# Mutating a helical minibinder against a DUF2690 domain

The binder covered a surface of β-strands and adjoining loops on a DUF2690 domain-containing protein from Actinomycetes. Aliphatic side chains and a tryptophan formed a nonpolar patch there, bordered by charged and polar groups.

Target sequence: MKRTLLALTASAAVALATTAGPAAASNPVDVTKESCFSNQTLRAGCVSLKWDASDRNVRAIGLAWSKGDPKVGAVTELTLQRRTCGGSWSTVSYDADPDGYAVLDTVGSPAYSAGLTGRQWRAKAVVSWKVSGYPSTRGSSVRTTPVFGSC

Starting binder, 88 residues: MTKEELRELLRRIRRARSVEEALSILMDGIREARRRGGEGLSDEDLEEIVEIFLRKLIRFLANSEDIAENIPEFVSQVVRELEEFLRR

Binder helix 2 lay against target T41, W65, K67, V103 and L104, while helix 3 crossed target I61 and L63 and reached E34 and K50. Each variant was made from the baseline, the best design at that point, and judged against it. All structures and effects came from comparing computationally predicted complexes, and none was measured.

## R59K

Replacing R59 in helix 3 with lysine caused a large predicted loss of affinity. The arginine had formed a salt bridge with target E34, whereas the variant could not be placed reliably. Since lysine is also positive, arginine's reach or its broad guanidinium group may have mattered.

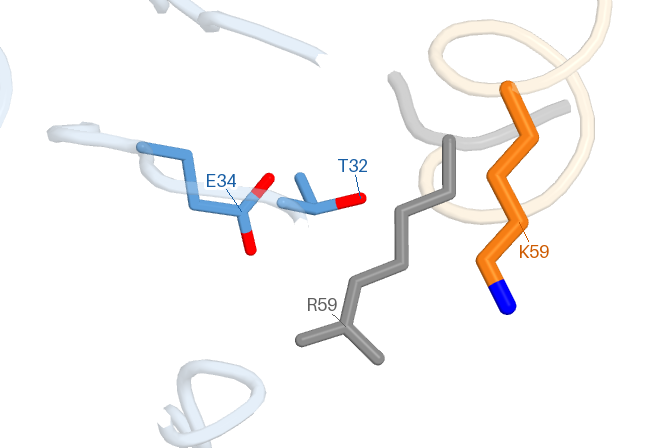
R59K near target T32 and E34, with the old side chain gray, the new one orange and target residues blue. Here and below, any dashes link polar atoms that lie close in one sampled model; a bond that most other predictions lack is treated as absent in the text.

## I58F/R59Y

The I58F/R59Y variant was predicted to bind far worse. Binder I58 had nestled among target C46, S48, I61 and L63, and no dependable binding mode remained. Phenylalanine may have crowded that site, and tyrosine could not replace the salt bridge, but their effects were not separated.

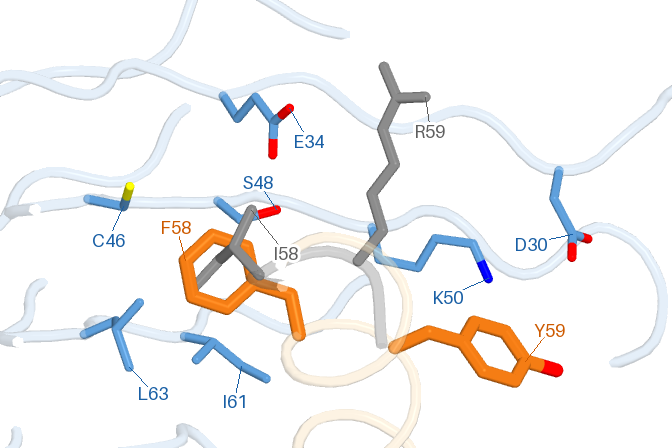
I58F/R59Y with target E34, C46, S48, I61 and L63.

## I58L/N63R

Predicted affinity was lower for I58L/N63R. These helix 3 mutations moved the side-chain branch at position 58 and replaced an asparagine hydrogen-bonded to target K50. The new complex was too uncertain to implicate either one.

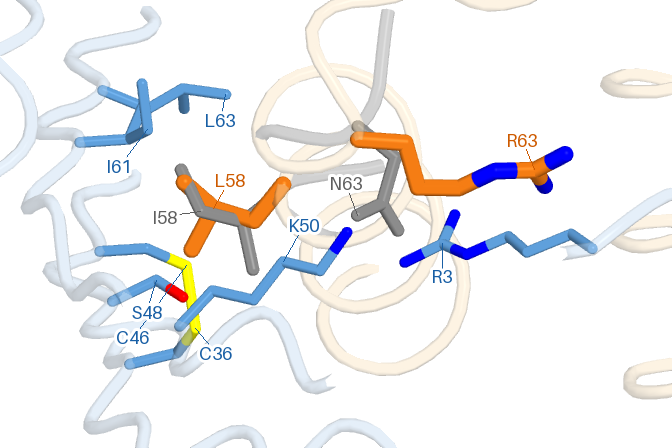
I58L/N63R with target C46, K50, I61 and L63.

## N63R

N63R alone produced a large predicted loss. It put a long, positive side chain where a neutral amide had met target K50, so repulsion was plausible. Neither this variant nor the preceding one had a trustworthy placement, leaving the milder loss with I58L unexplained.

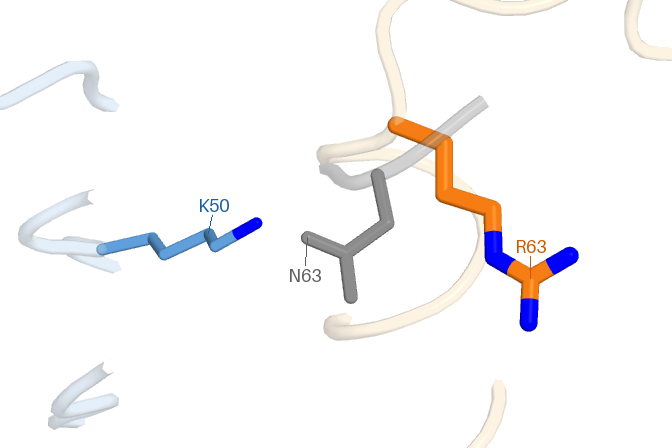
N63R beside target K50, with the variant overlaid on the baseline pose.

## A62Q

The A62Q variant was expected to be a weaker binder. This helix 3 alanine had only grazed the target's R59 and I61. Glutamine offered more reach and a polar tip, but the model settled on no convincing arrangement.

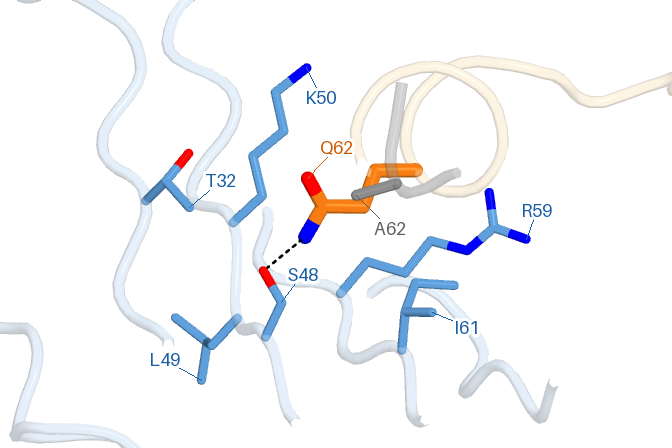
A62Q among target K50, R59 and I61.

## A62W

A62W also lowered predicted affinity, and again the binder's position was unresolved. Losses with both a polar and an aromatic replacement suggested that position 62 had little spare room, despite alanine's light contact.

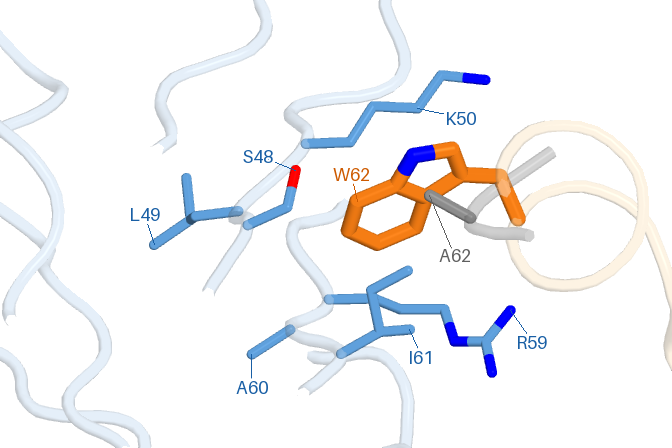
A62W among target S48, K50, R59 and I61.

## M27A

M27A, in helix 2, gave a predicted gain and became the baseline. Methionine had rested on target T41 and W65; alanine kept W65 and met K67. Elsewhere, binder R31 and R34 gained hydrogen bonds to the backbones of target K67 and Q40, respectively, and binder E47 reached target N39. Removing bulk may have let the helices settle closer to these loops.

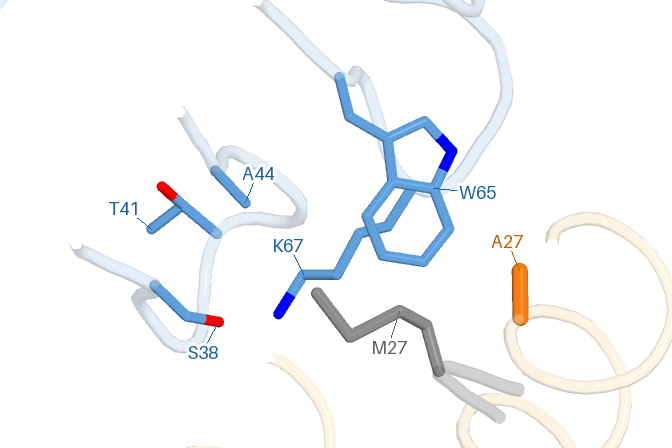
M27A facing target T41, W65 and K67.

## V19S

On the M27A background, V19S was predicted to bind far worse. The valine had merely brushed target L104, and the variant's placement was uncertain, so contacts did not explain the loss. Serine might have weakened the packing of helix 2 within the binder.

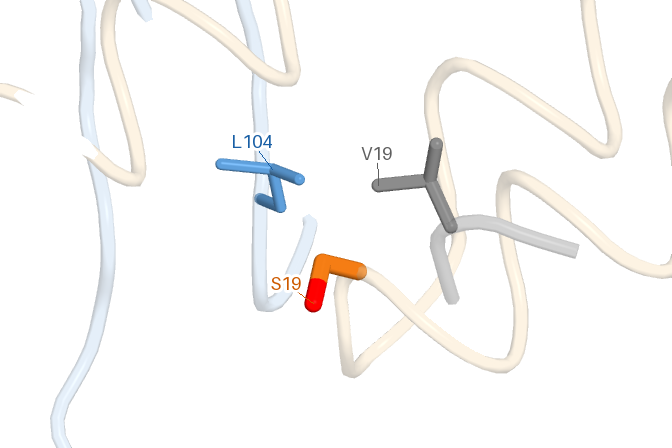
V19S near target L104.

## R34Q

Predicted affinity fell sharply with R34Q in helix 2. Arginine had lain against target Q40 and hydrogen-bonded to its backbone. The shorter, neutral glutamine perhaps could not maintain that link, although no reliable complex was available to show this.

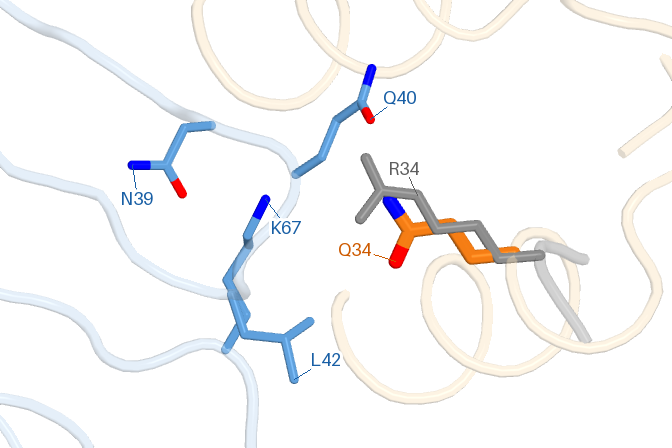
R34Q superimposed on the baseline pose, near target N39, Q40 and L42.

## R34S/E47K

R34S/E47K brought a large predicted loss. Binder R34 and E47 had both hydrogen-bonded to the backbone of target Q40, from helices 2 and 3. Shortening one and reversing the other's charge may have released that loop, but the ill-defined complex could not distinguish their roles.

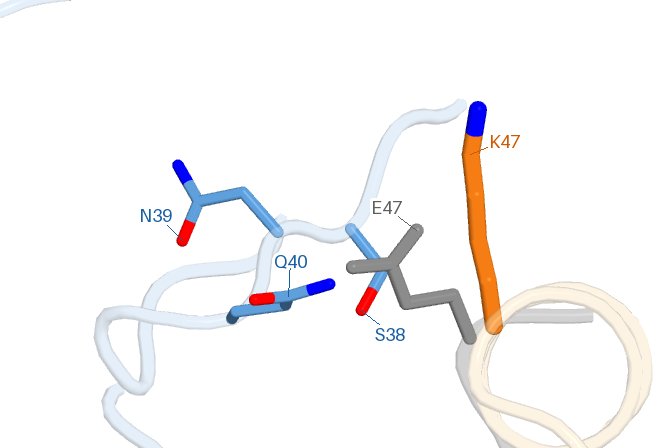
E47K overlaid on the baseline pose, beside target S38, N39 and Q40.

## I58M

The I58M variant was predicted to bind worse. Methionine retained isoleucine's contacts with target C46, V47, S48, I61 and L63 and added G62. However, binder E51 lost its packing against target S38, as did binder R59 against target E34. Accommodating the longer chain may have shifted helix 3, so that a local addition came at a cost elsewhere.

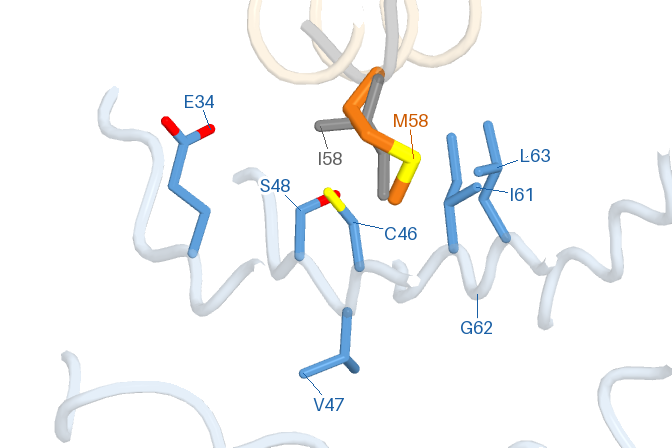
I58M among target C46, V47, S48, I61, G62 and L63.

## E47I

With E47I, the design was expected to be a much weaker binder. Glutamate had touched target N39 and hydrogen-bonded to the Q40 backbone. No credible pose emerged with isoleucine, whose nonpolar side chain probably suited this polar edge poorly.

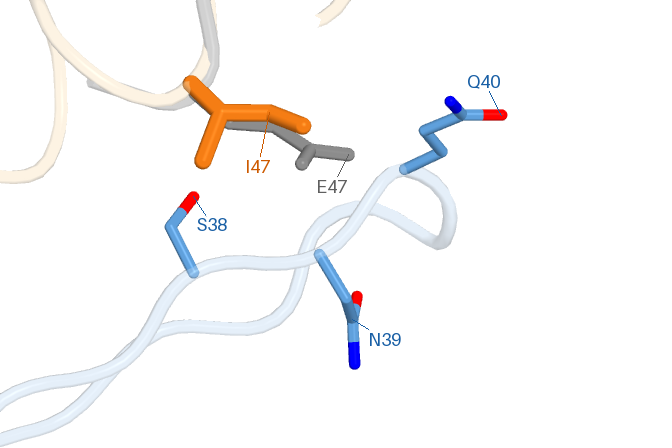
E47I superimposed on the baseline pose, with target S38, N39 and Q40.

## I58V

I58V made predicted affinity far lower. Trimming a single carbon from the side chain seated against target C46, I61 and L63 left the binding mode undetermined. Valine may have underfilled the site; together with I58M, this suggested a preference for isoleucine's particular size and shape.

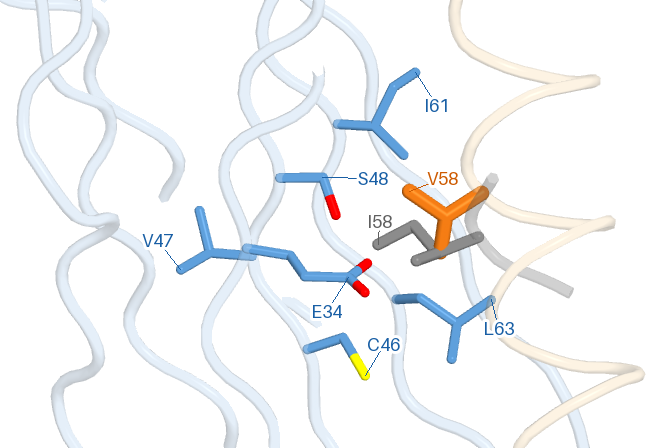
I58V facing target C46, S48, I61 and L63.

## L57Y/I71Q

L57Y/I71Q made predicted affinity higher, and both mutations joined M27A in the baseline. In helix 3, tyrosine preserved leucine's contact with target L63 and extended to L104. Position 71, in helix 4, had no persistent target contact before or after. Binder E20 gained contact with target V103 and L104, while binder L23 lost L104. Binder E51 exchanged a hydrogen bond to the target S38 backbone for packing against C36. The aromatic ring plausibly covered the nonpolar patch more fully, but an indirect contribution from I71Q could not be excluded.

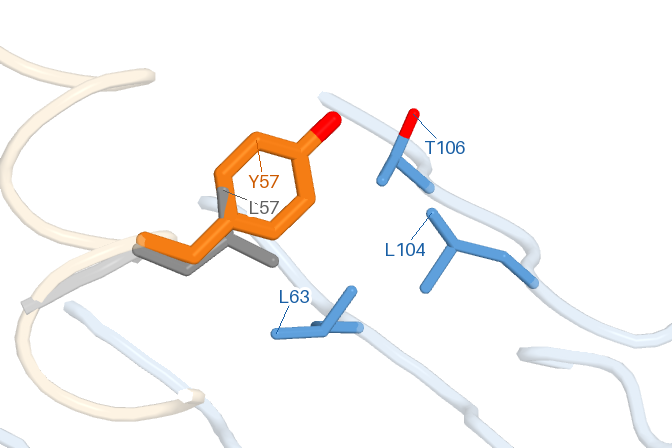
L57Y with target L63, L104 and T106.

## L23V/A27N

A large predicted loss followed L23V/A27N in helix 2. Both original residues had leaned on target W65, with A27 also touching target K67; their replacements could not be located with confidence. Valine may have reached too little of the tryptophan, or asparagine added unwelcome bulk and polarity. Neither was tested alone.

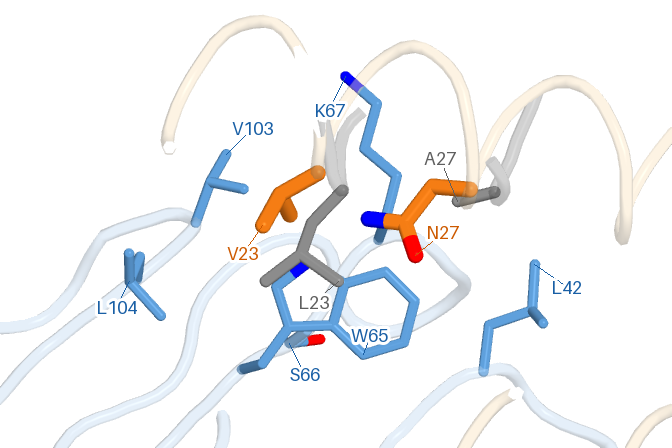
L23V/A27N overlaid on the baseline pose, near target W65 and K67.

## D66S

D66S left predicted affinity essentially unchanged and was not retained. Neither aspartate nor serine at this binder loop position engaged the target consistently, which fitted the indifference to its charge.

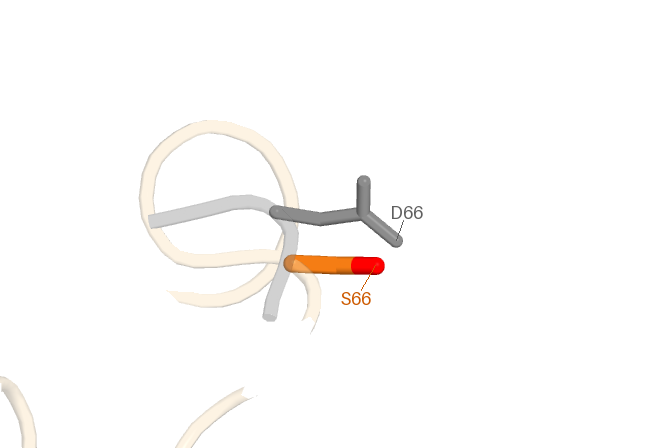
D66S, with no target residue close enough to be drawn.

## S24D

The S24D variant was predicted to bind better and became the baseline. Serine in helix 2 had only skimmed target K67 and V103, whereas aspartate lay against K67 and formed a salt bridge. The complementary charge probably turned a marginal contact into a useful one.

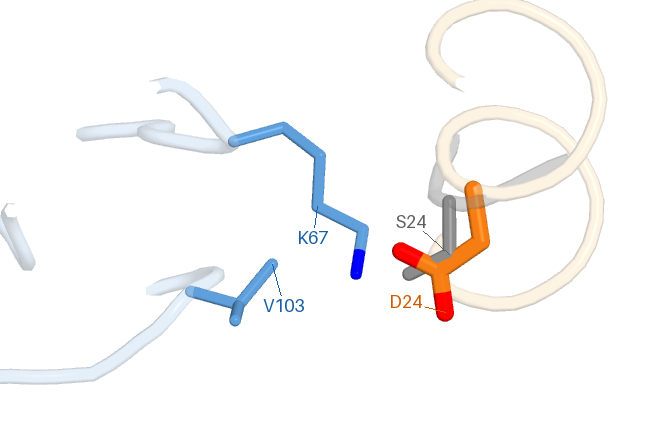
S24D beside target K67 and V103.

## S24D/M27A/L57Y/I71Q and the target's preferences

The best design overall carried S24D/M27A/L57Y/I71Q. It was predicted to bind far better than the starting binder, with a confidently modelled interface.

Final sequence: MTKEELRELLRRIRRARSVEEALDILADGIREARRRGGEGLSDEDLEEIVEIFLRKYIRFLANSEDIAENQPEFVSQVVRELEEFLRR

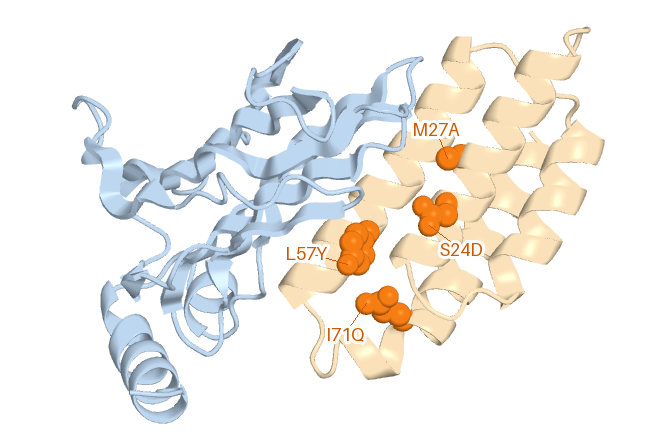
The final complex, with the target pale blue, the binder pale orange and side chains that differ from the start as orange spheres.

The predictions favored a nonpolar helix 3 face across the target's strands. Binder L54, Y57, I58 and L61 together covered target I61, L63, W65, L104 and T106. Isoleucine was preferred at position 58, while tyrosine at 57 was supported only in combination with I71Q. On helix 2, the favored design presented L23 and a small alanine at 27 to target W65.

Around this center, the predictions favored matched polar partners: binder D24 with target K67, binder R55 and R59 with target E34, and a neutral N63 with target K50. Binder R31 hydrogen-bonded to the target backbone at K67, and binder R34 and E47 did so at Q40.

The changes to avoid, on this computed evidence, were added bulk at binder positions 27 and 62, resizing I58, shortening R34 or R59, a nonpolar residue at 47 and a positive charge at 63. Serine at 19 was also strongly disfavored, a reminder that sparse target contact did not make a position safe to change.